The starting design is a 92-residue minibinder that lies with its first two helices against large ribosomal subunit protein bL9 from Candidatus Magasanikbacteria. All structures and binding effects described here are model predictions, and experiments might show otherwise.

Target sequence: MKIILLQDVKKIGMKGEIKEVSDGHARNFLLPQNLAILATPKAVENFKKQMEAARQTAEKDLQATQNLASRLDGEEVRLKAKASKDGKLFGGISAAQIVAALNKKGFIILKNQIVIFEPIKTIGEHRVSVQLAHGLETEITILIDGE

Starting binder sequence: DEAIFKSNLRLLFSLMEKAAEKAKENPDDPEIKKEAKEEFLDLFEDLKILVKLNPKFYEKFKEKDPEEAEKFEEALKKYIKLFGVDYEKFLQ

Backbone model:
Amino acid sequence: MKIILLQDVKKIGMKGEIKEVSDGHARNFLLPQNLAILATPKAVENFKKQMEAARQTAEKDLQATQNLASRLDGEEVRLKAKASKDGKLFGGISAAQIVAALNKKGFIILKNQIVIFEPIKTIGEHRVSVQLAHGLETEITILIDGE
Amino acid sequence: DEAIFKSNLRLLFSLMEKAAEKAKENPDDPEIKKEAKEEFLDLFEDLKILVKLNPKFYEKFKEKDPEEAEKFEEALKKYIKLFGVDYEKFLQ
């Protein structure tokens, strides 16, 4: 019996492979558990269309993430915060404040994508990392002005 | 960036599911359940901000990916029920 694997199956094959298996193995294990479907010509055609659409979506997501990383690289984000005469902030700068400023500039960034290695407690320039999808990472500059 | 919006939306729901699994896997541990609830509330707040700041992209997502949008909305209802969140109060 020829089947299309819907996911990786140990000792059978990888997701998307067409495999010849025993009828018993297919009917008693693979098909009932939705690990595979019967490899009819129509099923093969539909699966190939679905995999190509998924590949195109993944490539589009990667390109968009690369463009975002390029636009963010070296970006300066200005924030105002209350500070003492010595330039010390009364409270630290949070990732949420950074996200709000980035979104205002048109950068769609989540709070958990901001990495602050050192607490931001003074006016001036601070660098933070932005962790993006696909293992992409960039650095932005936070400019803190006293108010 | 419609593609970045969808990627971030999917990430938030993935993280919410992880918080729900953490709570379900530790039903008799009140500290883990409290931690999972706090994680969910933080993620839910991020979701509200993401959508509020990008309403055009959210409308496009629902139009172009209606099945996925329905799945996310149903999942959100399950998470709200699991964590006992007052949805009406939380939207204020």

The binder gathers around a target loop, with Ile4, Asn54 and Phe57 against target Ile108, and Leu11, Leu12 and Leu50 against target Leu110. Binder Asn8 hydrogen-bonds to the backbone of target Ile108, while Asp42 and Asp46 pair with target Lys111, and Asp1 with target Arg71. Each variant carries substitutions in the binder and is compared with the reference, the best design up to that point.

Histidine in place of Asn54 is predicted to be a neutral change. In the loop after helix 2, the asparagine rests against target Ile108. The histidine keeps that contact, reaches target Gly106 and hydrogen-bonds to target Asn103, but the additions bring no evident benefit, and the starting design remains the reference.

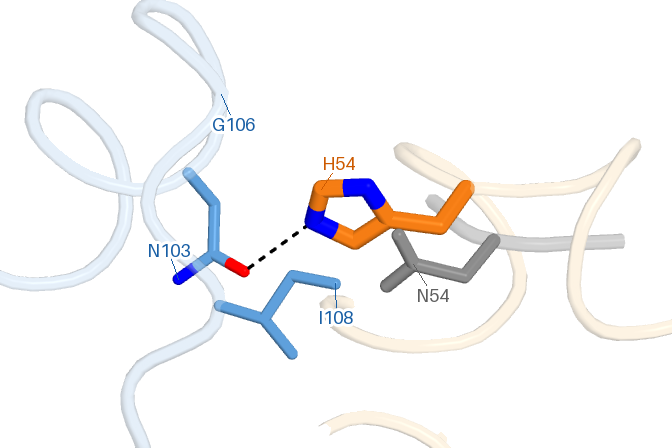
Histidine in place of Asn54 near target Asn103, Gly106 and Ile108, with the old side chain gray, the new one orange and target residues blue. In every panel, a dashed line is a polar contact in that particular model; the text counts only contacts that most of the models share.

Glutamine in place of Asn8, with leucine in place of Phe57, probably binds far more tightly than the reference. The longer amide in helix 1 keeps the backbone hydrogen bond to target Ile108 and the contact with Leu110, and adds a hydrogen bond to target Gln113. Leu57, in helix 3, only grazes target Ile108. Binder Arg10 gains a salt bridge to target Asp61, while Asp1 and Asp46 lose theirs. The glutamine's reach may help, though neither substitution is tested alone. Both are carried forward.

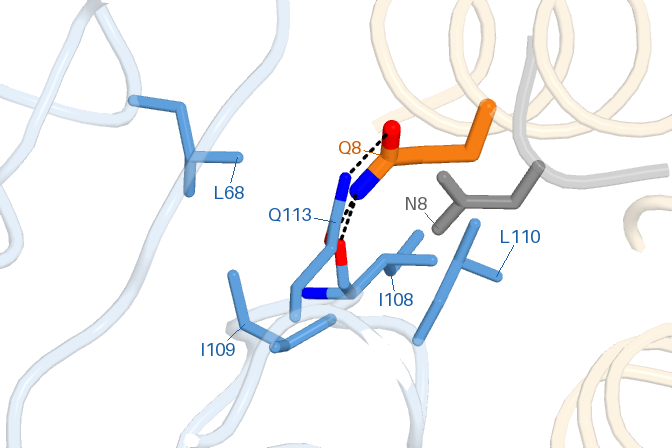
Glutamine in place of Asn8, with target Ile108, Leu110 and Gln113.

For glutamate in place of Leu43 and glutamine in place of Glu45, the computed verdict is a severely impaired binder. The original helix 2 residues make only marginal contact with target Asn112 and Lys111, respectively. The variant cannot be placed reliably on the target, so the contacts offer no explanation.

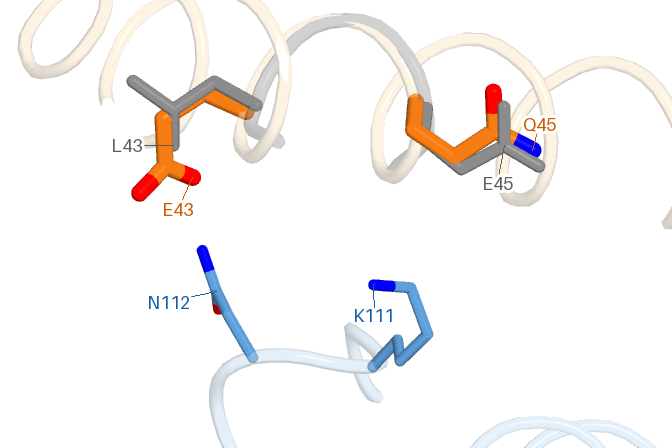
Glutamate in place of Leu43 and glutamine in place of Glu45, overlaid on the reference pose near target Lys111 and Asn112.

With tyrosine in place of Gln8, predicted binding is sharply down. No dependable binding arrangement emerges. The glutamine bridges the backbone of target Ile108 and Gln113, and a bulky, rigid ring presumably cannot reproduce that geometry.

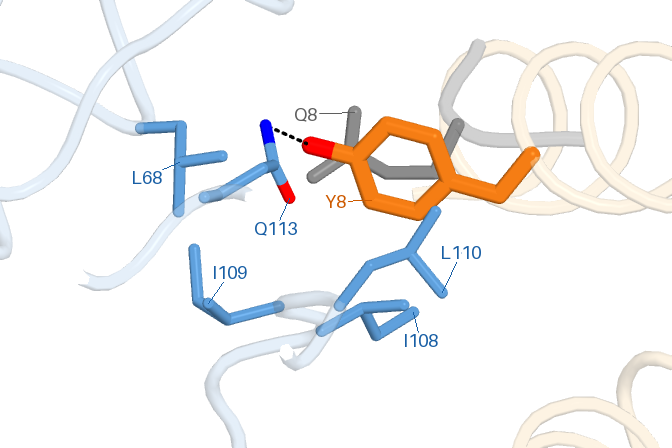
Tyrosine in place of Gln8, with target Ile108, Leu110 and Gln113.

Methionine in place of Leu12, with tryptophan in place of Leu53, amounts to a predicted setback. Met12 still meets target Leu110, and Trp53, in helix 2, extends from target Asn103 to Lys104. Binder Asp1 and Asp46 regain salt bridges, but Asp46 loses its backbone hydrogen bonds to target Lys111 and Asn112, and binder Leu50 leaves target Leu110. The larger ring may unseat helix 2, although the methionine could also contribute.

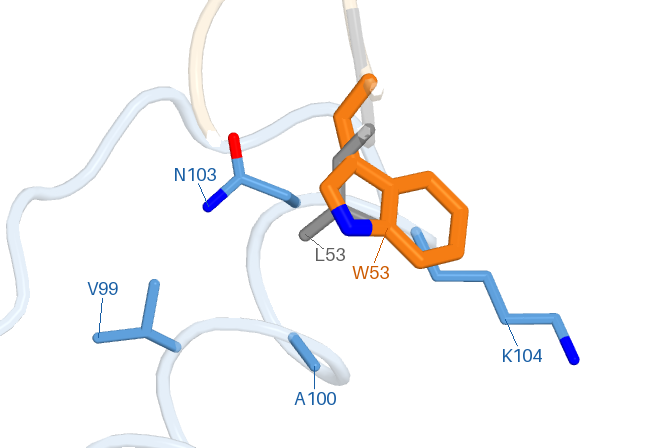
Tryptophan in place of Leu53, with target Val99, Asn103 and Lys104.

Threonine in place of Asn54 is likely to bind far more loosely. In this reference the asparagine hydrogen-bonds to target Asn103 and rests against Ile108, whereas the shorter, branched threonine merely brushes Ile108. Binder Asp46 again loses its hydrogen bonds to the target backbone, suggesting that the disturbance spreads along helix 2.

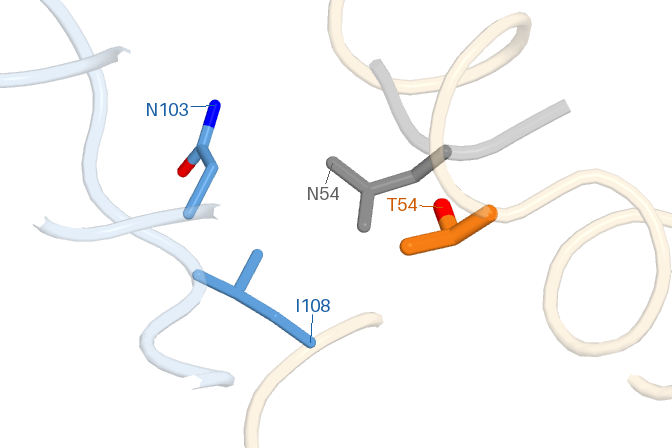
Threonine in place of Asn54, with target Asn103 and Ile108.

The variant with serine in place of Glu45 and threonine in place of Ile49 is modelled as an impaired binder. Ser45 gains a hydrogen bond to target Lys111, but Thr49 gives up the isoleucine's contact with that lysine and only skims target Val99. Binder Asp46 also loses its bond to the lysine's backbone. Reduced negative charge or reduced nonpolar bulk could be responsible.

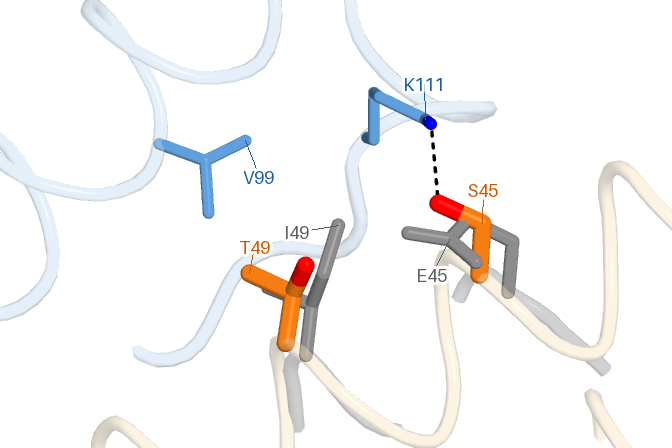
Serine in place of Glu45 and threonine in place of Ile49, with target Val99 and Lys111.

The prediction for serine in place of Asp1 is that binding goes up. The N-terminal aspartate is by now only in glancing contact with target Arg71 and Ile108, and the serine retains just the latter. The contacts do not explain the gain. This variant becomes the reference.

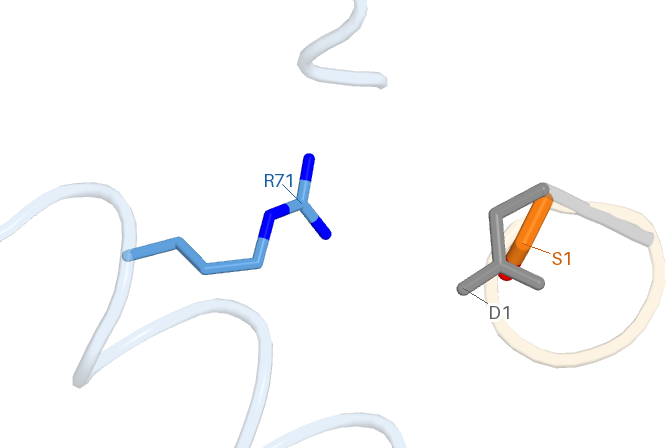
Serine in place of Asp1, with target Arg71.

Histidine in place of Asn54, now on the updated reference, is a large predicted setback. It preserves the hydrogen bond to target Asn103 and adds contact with Ile108, yet binder Asp46 loses a hydrogen bond to target Asn112 and binder Ile49 leaves target Lys111. The same substitution is neutral in the starting design, so room for the ring apparently depends on the rest of the interface.

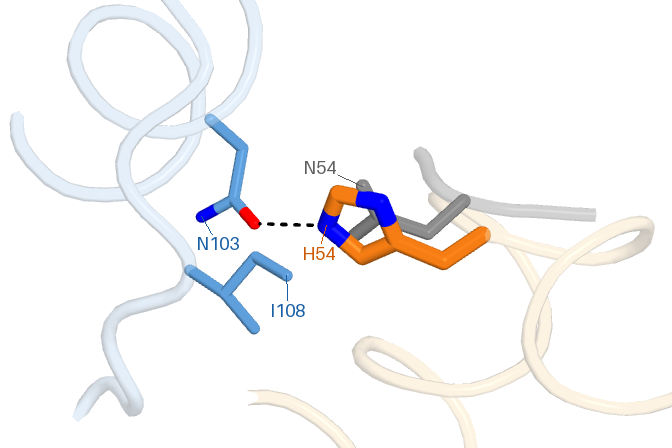
Histidine in place of Asn54, with target Asn103 and Ile108.

Leucine in place of Gln8, with histidine in place of Leu15, is probably much looser than the reference. The variant finds no well-defined position on the target. Leucine cannot make the glutamine's hydrogen bonds, a plausible cause, but the change at Leu15, a helix 1 residue at the fringe of target Asn112, may also matter.

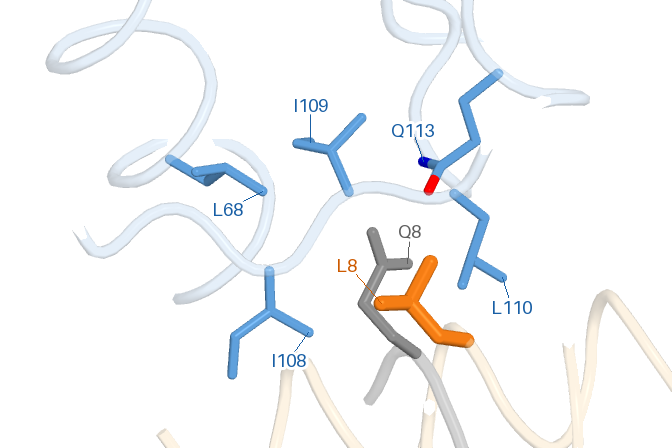
Leucine in place of Gln8, with target Ile108, Leu110 and Gln113.

For valine in place of Leu53, the predicted verdict is a greatly impaired binder. The leucine lies against target Asn103, which valine scarcely reaches. Helix 1 gains contacts with target Asp61 and Gln113, but helix 2 loses hydrogen bonds from Asp46 to target Lys111 and Asn112. Leucine's length and shape seem to help seat this helix.

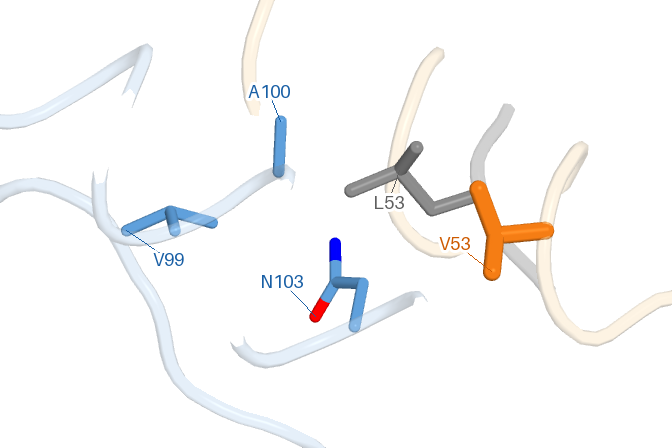
Valine in place of Leu53, with target Val99, Ala100 and Asn103.

With alanine in place of Ser7 and aspartate in place of Glu45, computed binding is up. Ala7 keeps the serine's contact with target Asp61, and Asp45 forms a salt bridge to target Lys111, where the glutamate has no persistent contact. Binder Leu11 gains target Ala133, while binder Ile49 slips from the lysine. The new charge pair and alanine's preference for helices may each contribute. Both substitutions enter the reference.

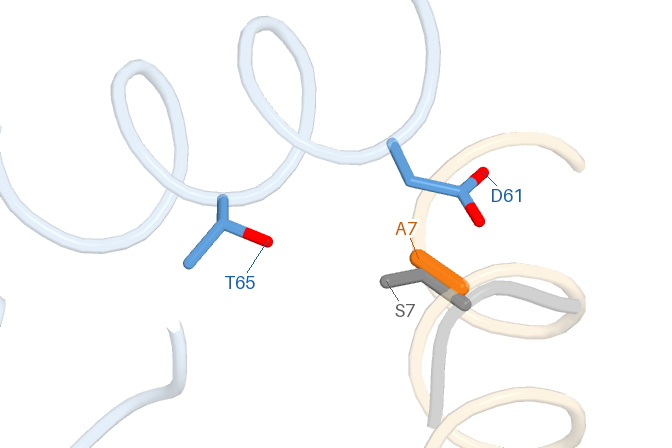
Alanine in place of Ser7, with target Asp61 and Thr65.

Glycine in place of Ala7, with methionine in place of Leu12, is expected to be a major setback. The original residues meet target Asp61 and Leu110, respectively, and the variant yields no trustworthy complex. Glycine may destabilize helix 1, but its effect cannot be separated from that of the methionine.

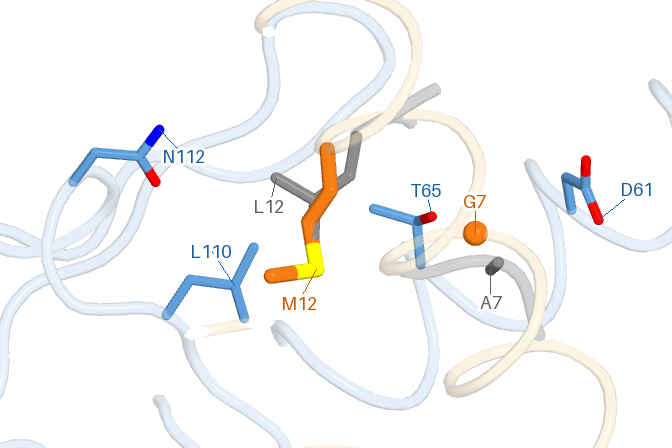
Glycine in place of Ala7 and methionine in place of Leu12, with target Asp61, Thr65 and Leu110.

Alanine in place of Arg10, with tyrosine in place of Ile49, is probably far weaker than the reference. Its placement on the target is unresolved. Alanine removes the arginine's contact with target Thr57 and its salt bridge to Asp61, while tyrosine adds bulk where the isoleucine sits lightly by target Val99 and Lys111. Either could account for the loss.

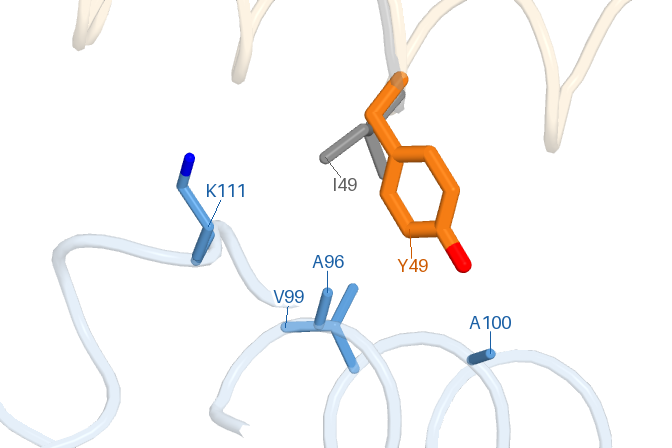
Tyrosine in place of Ile49, overlaid on the reference pose near target Val99, Ala100 and Lys111.

The variant with tyrosine in place of Ala7 and phenylalanine in place of Leu57 is computed to be an impaired binder. Tyr7 still meets target Asp61 and Phe57 restores fuller contact with target Ile108, but binder Leu11 loses target Ala133. One or both rings may hold the binder slightly away from the surface.

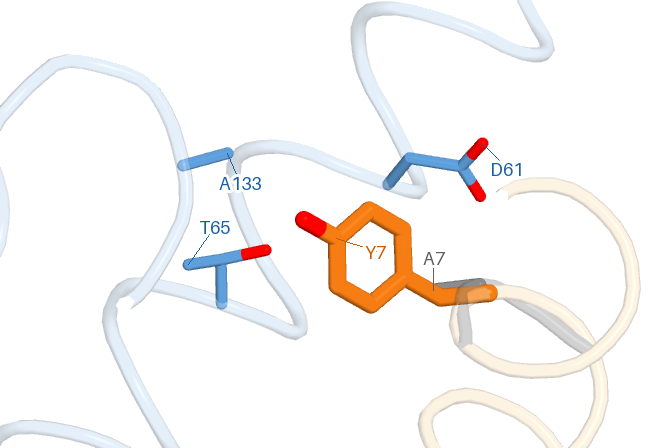
Tyrosine in place of Ala7, with target Asp61, Thr65 and Ala133.

With alanine in place of Lys6, predicted binding is flat. Neither side chain has a lasting contact with the target, consistent with a helix 1 position outside the interface. The reference keeps its lysine.

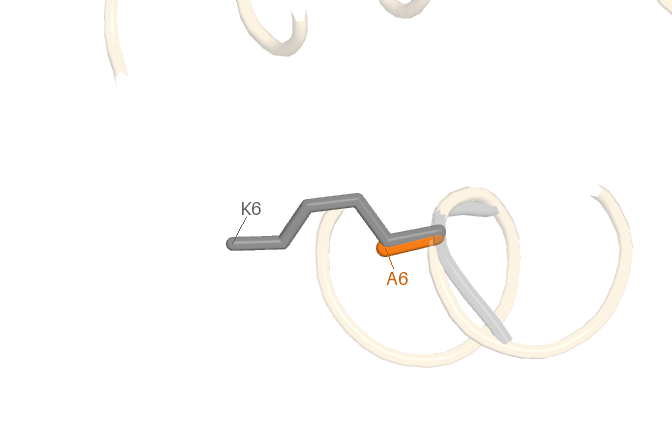
Alanine in place of Lys6, with no target residue close enough to draw.

Glutamate in place of Lys22, with phenylalanine in place of Asn54, is a large predicted setback. Position 22, in helix 1, stays clear of the target. Phe54 trades the hydrogen bond to target Asn103 for contact with Ile108, and binder Asp46 loses its hydrogen bonds to target Asn112. This resembles the other unfavorable changes at position 54, though the charge reversal is not tested separately.

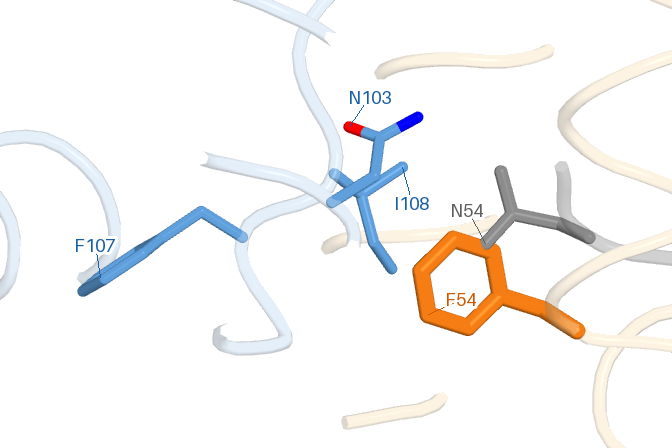
Phenylalanine in place of Asn54, with target Asn103, Phe107 and Ile108.

The best design overall carries Ser1, Ala7, Gln8, Asp45 and Leu57. It has a confidently modelled interface and is predicted to bind far better than the starting design.

Final binder sequence: SEAIFKAQLRLLFSLMEKAAEKAKENPDDPEIKKEAKEEFLDLFDDLKILVKLNPKLYEKFKEKDPEEAEKFEEALKKYIKLFGVDYEKFLQ

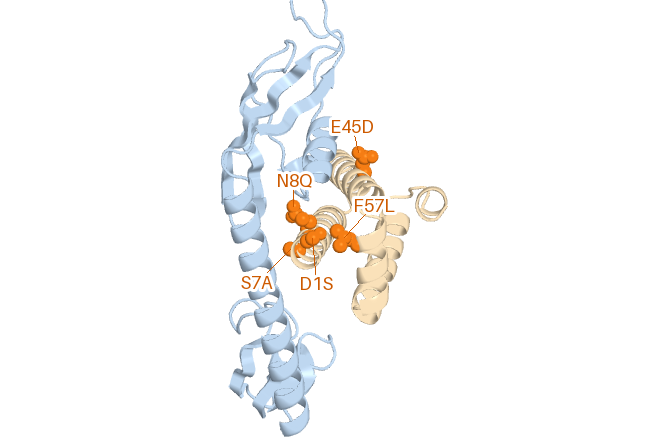
The final complex, with the target pale blue, the binder pale orange and side chains that differ from the start as orange spheres.

For this target, the predictions favor a binder that encloses the Ile108–Leu110 loop with aliphatic side chains, here Ile4, Leu12 and Leu50, and reaches the loop's backbone and target Gln113 with a glutamine at position 8. On helix 2 they favor aspartates at 42, 45 and 46 around target Lys111. Hydrogen bonds from binder Asp46 to target Lys111 and Asn112 appear especially important, as their loss repeatedly accompanies weaker predicted binding. Binder Leu53 and Asn54 suit target Asn103, while Ala7 and Arg10 face target Asp61. Serine is preferred to aspartate at position 1, and position 6 tolerates alanine.

The predictions disfavor tyrosine at position 8, valine at 53, and threonine or, in the refined interface, histidine at 54. Aromatic residues at 7, 49, 53 and 54, glycine at 7 and methionine at 12 also warrant caution, though much of that evidence comes from paired substitutions. Added bulk is not favored when it comes at the cost of the hydrogen bonds along the target loop.